The target was holo-[acyl-carrier-protein] synthase from unclassified Bacillota: MTPGIGIDLVSITRIERIYRRYPRRFLNKLFSDPEKENFKQRNGSPASLAARFAAKEAVLKALGCGIGPAALHEVEIIAPRGHQPRVRLHGAALEIARRQKITTVALSMTHEPPFACAAAVVSAALPGIVEQPSGKNNF

The starting binder was a nanobody, numbered sequentially along its chain: QVQLAESGGGLVQPGGSLRLSCSASGGFYGADSVGWYRQAPGKQRELVASIVLVPVSRTNYADSVKGRFTISRDNVEKRVYLEMNNLKPEDTAVYYCNAKIGSTAYWGQGTQVTVSS

Co-folded model of the target and the binder:
């Protein structure tokens, strides 16, 4: 299976302008409920907002589903403190990934004003991959 | 720092049902997977059921419990459940809740389930 690849580059100032003009509508389009709460608690910057927008677009492109089939809030970015960001899919994005048998989404995002950028790679599990046994002496 | 607490274990007759519950300090938001394992006396710990949450959610069951056990989560990601139906003596074990966040695994203390006449 050939991995899917997506990249997205966004203007931080354009994202900031849209957010200032339509704050509630923009966040509802962009974020799941937990993501909205996290953004508010962390006093999220325009650069962080743009990076997450780019990240979600990159993931959708990697799934091969451009604008329309799936909403940005269906690509949830999970970034607990001390851990690398991970992706959780919902709704139509989840169904598209299931049909493609995707098990892995790698995501990287960055910003260098005035731009934010993200890249995503999706892939299916390879046959014969075995999860490490857990629990024995690892208690 | 995450602490898991199991509840709902006990003594039940063959054919009976139990529902296990697990809570986590701070909830399960951000978990990559959650699940239930069990260990019977003299045996190795084995996976019973899991929910993989990232990137594509899916559930996994041990063959020995398929069709009888159901793993689920609540809507607010505070609890994980194992609904156990048609229990058999071979289901007797200590059941452990598990959560994985990144590369770190967290375990509960376990709850005893005993299926006996």
């Amino acid at each position: 299976m050939t991995p899917g690849i997506g990249i997205d580059l966004v203007s931080i100032t354009r994202i900031e302008r849209i957010y200032r003009r339509y704050p509630r509508r923009f966040l509802n389009k962009l974020f799941s409920d937990p993501e909205k709460e996290n953004f508010k608690q962390r006093n999220g910057s325009p650069a962080s907002l743009a990076a997450r927008f780019a990240a979600k677009e990159a993931v959708l492109k990697a799934l091969g589903c451009g604008i329309g089939p799936a909403a940005l809030h269906e690509v949830e970015i999970i970034a607990p403190r001390g851990h690398q960001p991970r992706v959780r899919l919902h709704g139509a994005a989840l169904e598209i990934a299931r049909r493609q048998k995707i098990t892995t989404v790698a995501l990287s995002m960055t910003h260098e004003p005035p731009f934010a950028c993200a890249a995503a790679v999706v892939s299916a599990a390879l046959p014969g991959i075995v999860e490490q046994p857990s629990g024995k002496n690892n208690f | 720092q995450v602490q898991l607490a199991e509840s709902g274990g006990g003594l039940v007759q063959p054919g009976g049902s139990l529902r296990l519950s697990c809570s986590a300090s701070g909830g399960f938001y951000g978990a990559d997977s959650v699940g239930w394992y069990r260990q019977a006396p003299g045996k190795q710990r084995e996976l019973v059921a899991s929910i993989v949450l990232v990137p594509v959610s899916r559930t996994n069951y041990a063959d020995s419990v398929k069709g009888r056990f159901t793993i689920s989560r609540d809507n607010v990601e505070k609890r994980v459940y194992l609904e156990m139906n048609n229990l058999k003596p071979e289901d007797t074990a200590v059941y452990y809740c598990n959560a994985k966040i990144g590369s770190t695994a967290y375990w509960g203390q376990g709850t005893q389930v005993t299926v006996s006449s």

All structures and effects on binding described here came from computation rather than experiment.

## Trial 1: Ser57→Gly

The binder bearing Ser57→Gly in CDR2 was predicted to engage the target less tightly than the starting design. Serine had hydrogen-bonded to target Arg98 through both backbone and side chain. The variant could not be placed reliably, but losing the hydroxyl and loosening the loop were both possible causes.

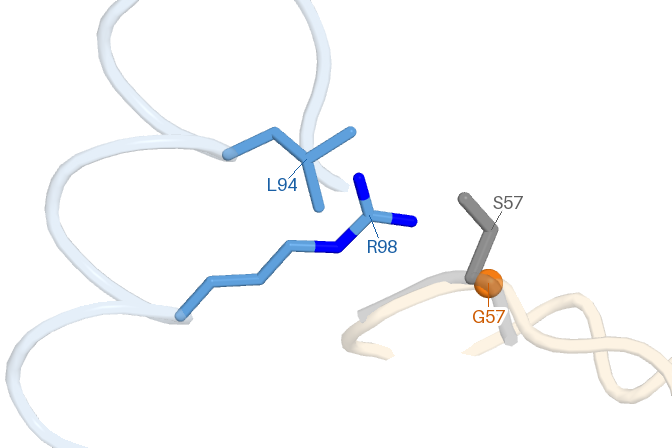
Ser57→Gly, with the old side chain in gray, the new residue in orange, and target Leu94 and Arg98 in blue. Here and below, any dashes link polar atoms that lie close in one sampled model; only those that persist from model to model count as bonds in the text.

## Trial 2: Ile101→Asn

The Ile101→Asn variant was expected to lose affinity relative to the starting design. This CDR3 isoleucine had rested against target His83. No dependable model emerged, though a polar amide may have been a poor substitute for that hydrocarbon surface.

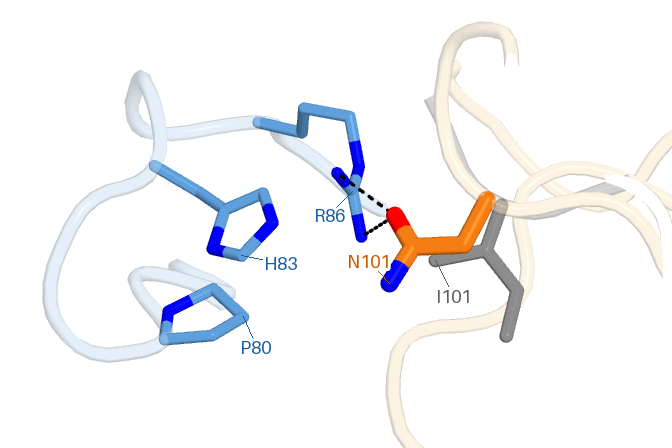
Ile101→Asn beside target Pro80, His83 and Arg86.

## Trial 3: Pro55→Arg

The modelled interface after Pro55→Arg in CDR2 was plausibly less stable, leaving the starting design as the current lead. Proline had lain against target Thr103, Thr104 and Val105, with a main-chain hydrogen bond to Leu89. The variant's binding geometry was uncertain, but a long cationic side chain may have been unwelcome near target Arg88.

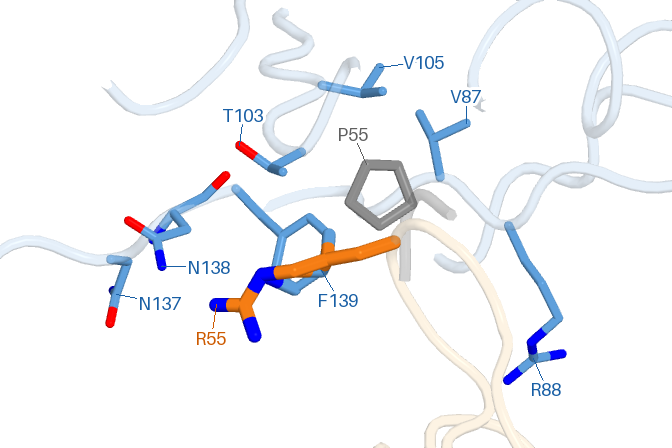
Pro55→Arg with target Val87, Arg88, Thr103 and Val105.

## Trial 4: Pro55→Glu/Ser57→Glu

With Pro55→Glu/Ser57→Glu, the binder was predicted to engage the target more tightly, and it became the current lead. Glu55 kept the main-chain bond to target Leu89 and added another to Val87, while Glu57 held target Arg98 through its backbone alone. The binder shifted, bringing its Val56 against target Thr103.

Unlike proline, glutamate has a backbone NH to donate. Arginine has one too, however, so negative charge near this arginine-rich surface may also have mattered. Neither substitution was tried alone, and neither could take sole credit.

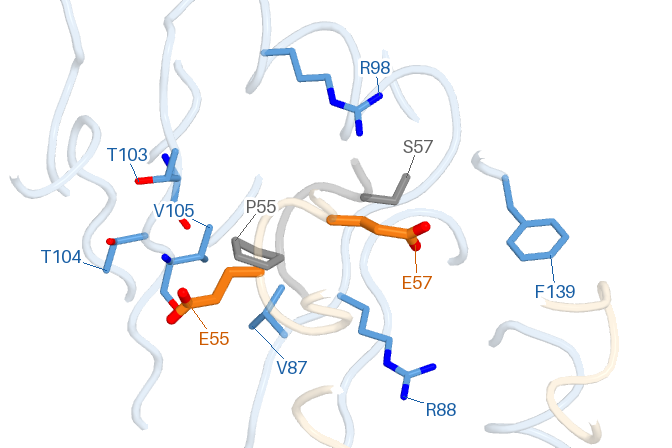
Pro55→Glu/Ser57→Glu with target Val87, Arg88, Arg98, Thr104 and Val105.

## Trial 5: Gly30→Lys

The Gly30→Lys variant was expected to lose much of the current lead's affinity. This CDR1 glycine had only grazed target Ile78, Pro80 and Arg88. The lysine variant yielded no trustworthy arrangement, so crowding and repulsion from Arg88 remained conjectures.

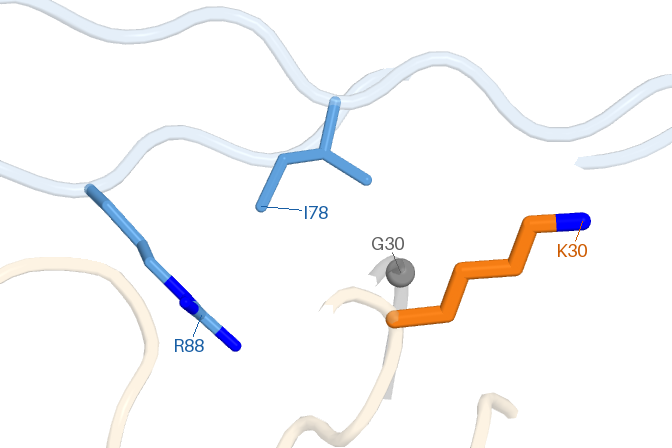
Gly30→Lys beside target Ile78 and Arg88.

## Trial 6: Gly102→Leu

After Gly102→Leu in CDR3, the computed interface was plausibly far more stable, and the substitution was carried forward. Glycine had merely brushed target His83 and Arg86, whereas leucine settled against Pro80 and His83, probably covering ring surfaces that glycine could not reach.

The binder also repositioned. Its framework Tyr37 met target Pro133, its Arg58 met target Thr103, and its Glu57 formed a salt bridge with target Arg88, although its Ala31 lost a backbone hydrogen bond to that arginine.

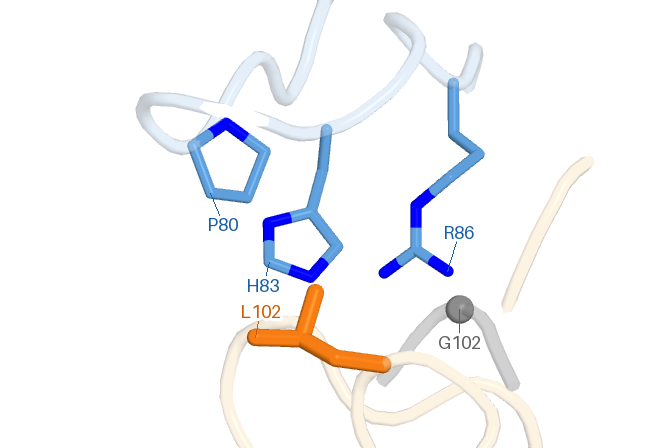
Gly102→Leu with target Pro80, His83 and Arg86.

## Trial 7: Tyr29→Glu/Gly30→Arg

The binder bearing Tyr29→Glu/Gly30→Arg in CDR1 was predicted to hold the target far less tightly than the current lead. Tyrosine had packed against target Pro34, Glu76 and Ile78 and hydrogen-bonded to Glu76. Glu29 offered only a backbone bond to target Arg88, and Arg30 made glancing contacts.

Binder Ala31 regained its bond to Arg88, but binder Glu57 and Glu77 lost their salt bridges to it. Both the missing ring and the bulky cation at position 30 could have contributed.

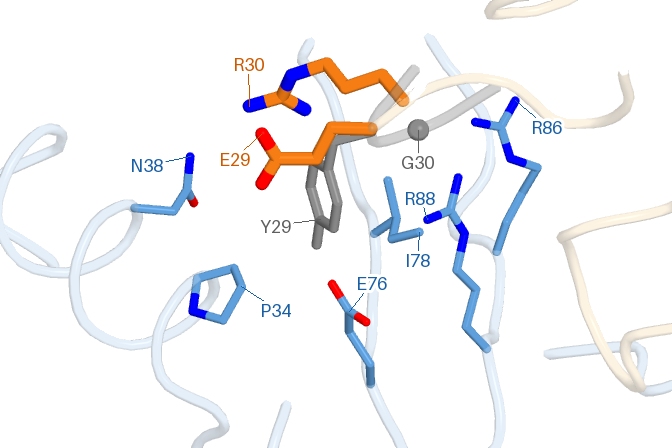
Tyr29→Glu/Gly30→Arg with target Pro34, Asn38, Glu76, Ile78 and Arg88.

## Trial 8: Tyr29→Trp/Leu102→Gly

The Tyr29→Trp/Leu102→Gly variant was expected to fall far below the current lead in affinity. Tryptophan preserved the tyrosine's contacts and also reached target Glu35 and Asn38, but glycine gave up the packing against target Pro80 and His83. The binder moved, and its Tyr37 and Leu47 left target Pro133. Undoing the gain from leucine was the likeliest cause, and the value of tryptophan alone stayed unknown.

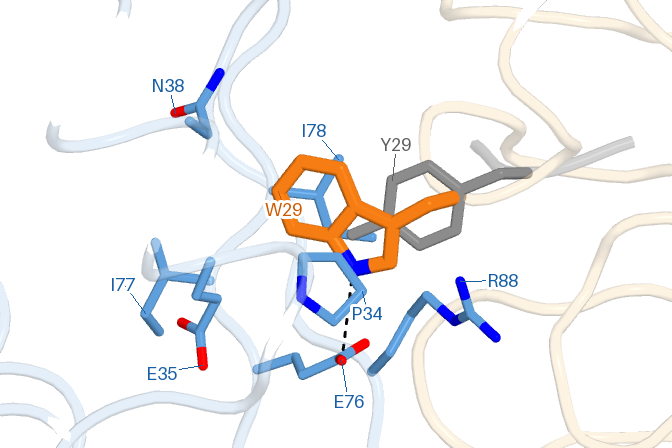
Tyr29→Trp with target Pro34, Glu35, Asn38, Glu76 and Ile78.

## Trial 9: Tyr29→Phe

The modelled interface after Tyr29→Phe was plausibly far less stable than that of the current lead. The substitution removed only the hydroxyl, the likely hydrogen-bond donor to target Glu76. Although the new contacts could not be established, the result suggested that an aromatic ring alone was insufficient here.

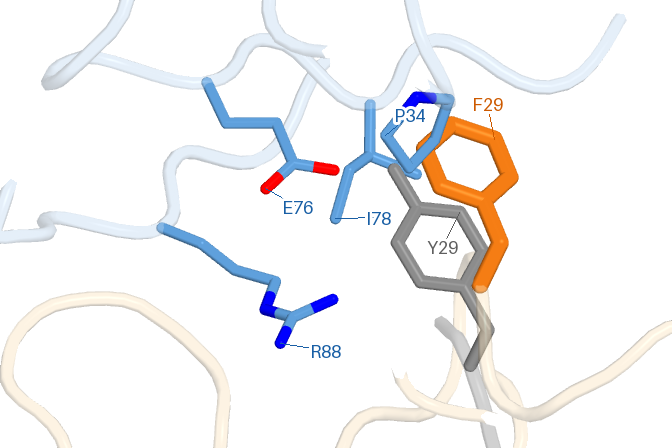
Tyr29→Phe with target Pro34, Glu76, Ile78 and Arg88.

## Trial 10: Ser50→Met

The binder bearing Ser50→Met in CDR2 was predicted to engage the target about as tightly as the current lead, which was retained. Neither serine nor methionine made persistent contact with the target, which probably explained the indifference to size and polarity.

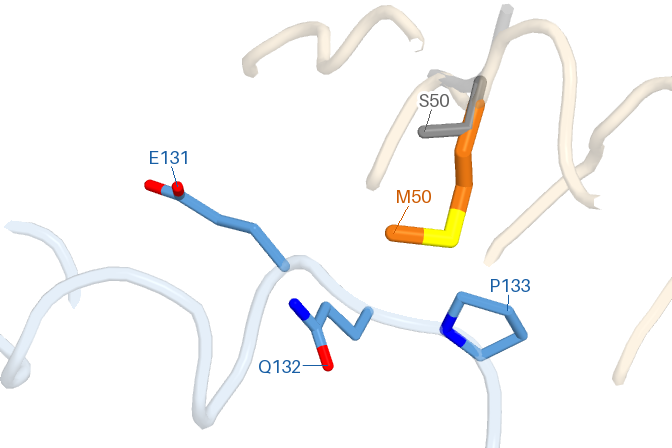
Ser50→Met with target Glu131, Gln132 and Pro133.

## Trial 11: Val56→Met

A large loss of affinity was predicted for the Val56→Met variant. In the current lead, this CDR2 valine nestled among target Leu94, Ile102 and Thr103. Methionine gave no well-defined complex; it is also hydrophobic, but may have been too long for a site suited to a compact, branched group.

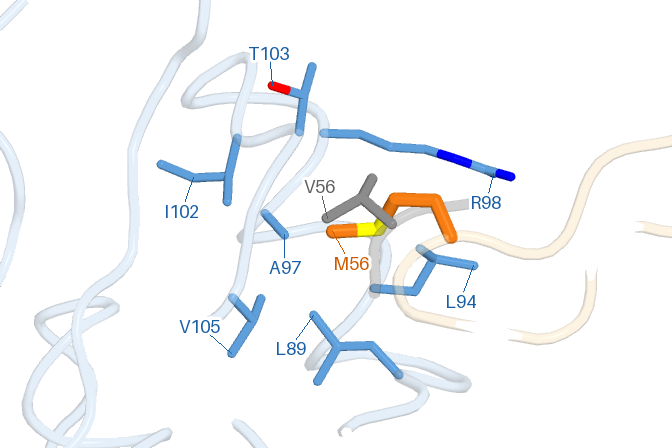
Val56→Met with target Leu94, Arg98, Ile102 and Thr103.

## Trial 12: Arg58→Ser

After Arg58→Ser in CDR2, the computed interface was plausibly much less stable than before. Arginine had leaned on target Thr103 and formed a salt bridge with Glu131, whereas the short, neutral serine found no lasting partner. The binder shifted, its Tyr29 losing packing against target Glu76 and its Tyr37 and Leu47 leaving target Pro133. The arginine may therefore have helped to orient the whole domain.

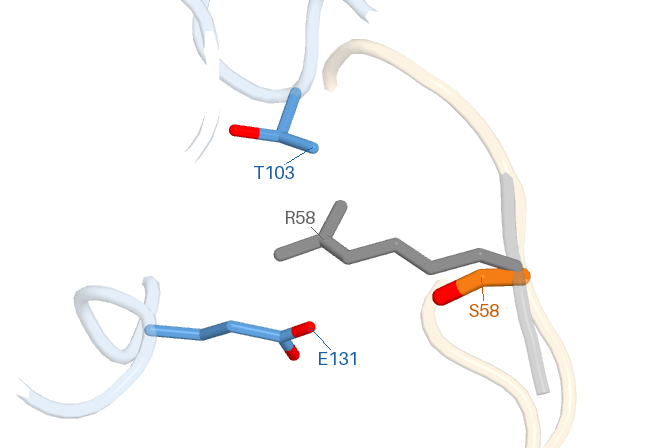
Arg58→Ser beside target Thr103 and Glu131.

## Trial 13: Gly30→Pro

The binder bearing Gly30→Pro was predicted to engage the target more tightly than the current lead, and replaced it. Proline packed against target Ile78, which glycine had only skimmed. Nearby, binder Tyr29 and Asp32 gained packing against target Arg88 and Arg86, respectively. Arg88 bonded to the backbone of binder Ala31 while releasing binder Leu53 and Glu57.

A small, uncharged ring may have steadied CDR1 and fitted a position where the long, cationic lysine and arginine had appeared only in poorer designs.

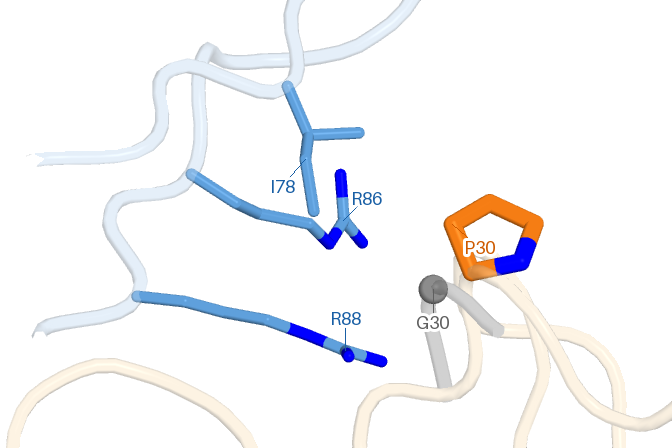
Gly30→Pro with target Ile78, Arg86 and Arg88.

## Trial 14: Ala31→Met/Glu57→Met

The Ala31→Met/Glu57→Met variant was expected to have far lower affinity than the current lead. Met31 lost alanine's backbone bond to target Arg88, while Met57 kept the one to target Arg98. As the binder moved, its Tyr29 reached target Pro80 but abandoned Pro34, Ile78 and the hydrogen bond to Glu76. This displacement probably mattered, though added bulk at position 31 could not be separated from lost charge at 57.

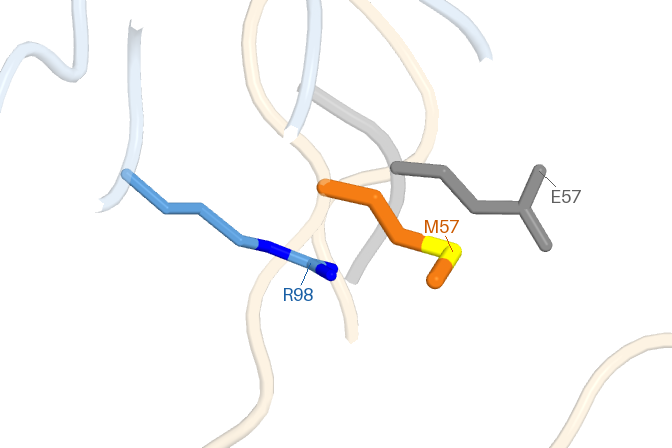
Glu57→Met beside target Arg98.

## Trial 15: Val56→Tyr

The modelled interface after Val56→Tyr was plausibly far less stable than that of the current lead. No reliable arrangement replaced valine's fit against target Leu94, Ile102 and Thr103. Together with the methionine result, this pointed to a limit on side-chain size.

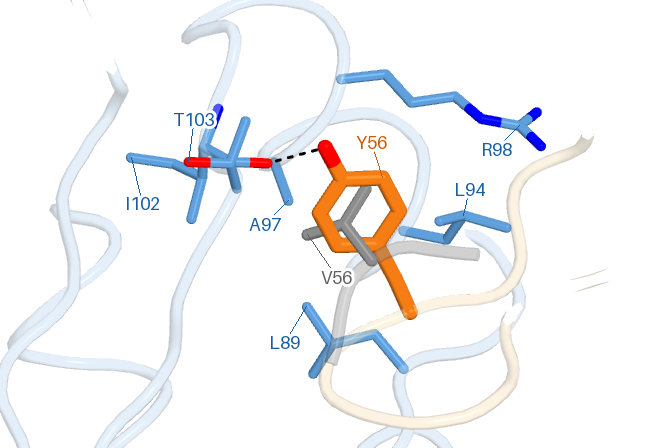
Val56→Tyr with target Leu89, Leu94, Ile102 and Thr103.

## The final design

The best design came from trial 13, carried Gly30→Pro/Pro55→Glu/Ser57→Glu/Gly102→Leu, and had a confidently modelled interface. It was predicted to bind far more tightly than the starting design: QVQLAESGGGLVQPGGSLRLSCSASGGFYPADSVGWYRQAPGKQRELVASIVLVEVERTNYADSVKGRFTISRDNVEKRVYLEMNNLKPEDTAVYYCNAKILSTAYWGQGTQVTVSS

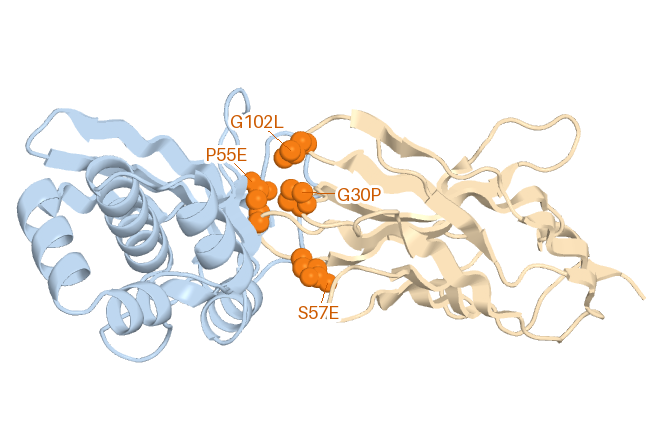
The final complex, with the target in pale blue, the binder in pale orange, and side chains that differ from the start as orange spheres.

## What the predictions favored

In CDR1, the predictions favored a hydrogen-bonding aromatic residue at 29, facing target Glu76, and a compact proline at 30 against target Ile78. In CDR2, they favored main-chain pairing from position 55 to target Val87 and Leu89, glutamates at 55 and 57 taken together, a small branched hydrophobe at 56, and retention of Arg58. In CDR3, they preferred aliphatic side chains at 101 and 102, with leucine covering target Pro80. Binder Asp32 and Glu77 supplied salt bridges to target Arg86 and Arg88, although neither acid was varied.

The predictions disfavored long cationic side chains at binder positions 30 and 55, extra bulk at 56, glycine at 57 or 102, and removal of the Tyr29 hydroxyl.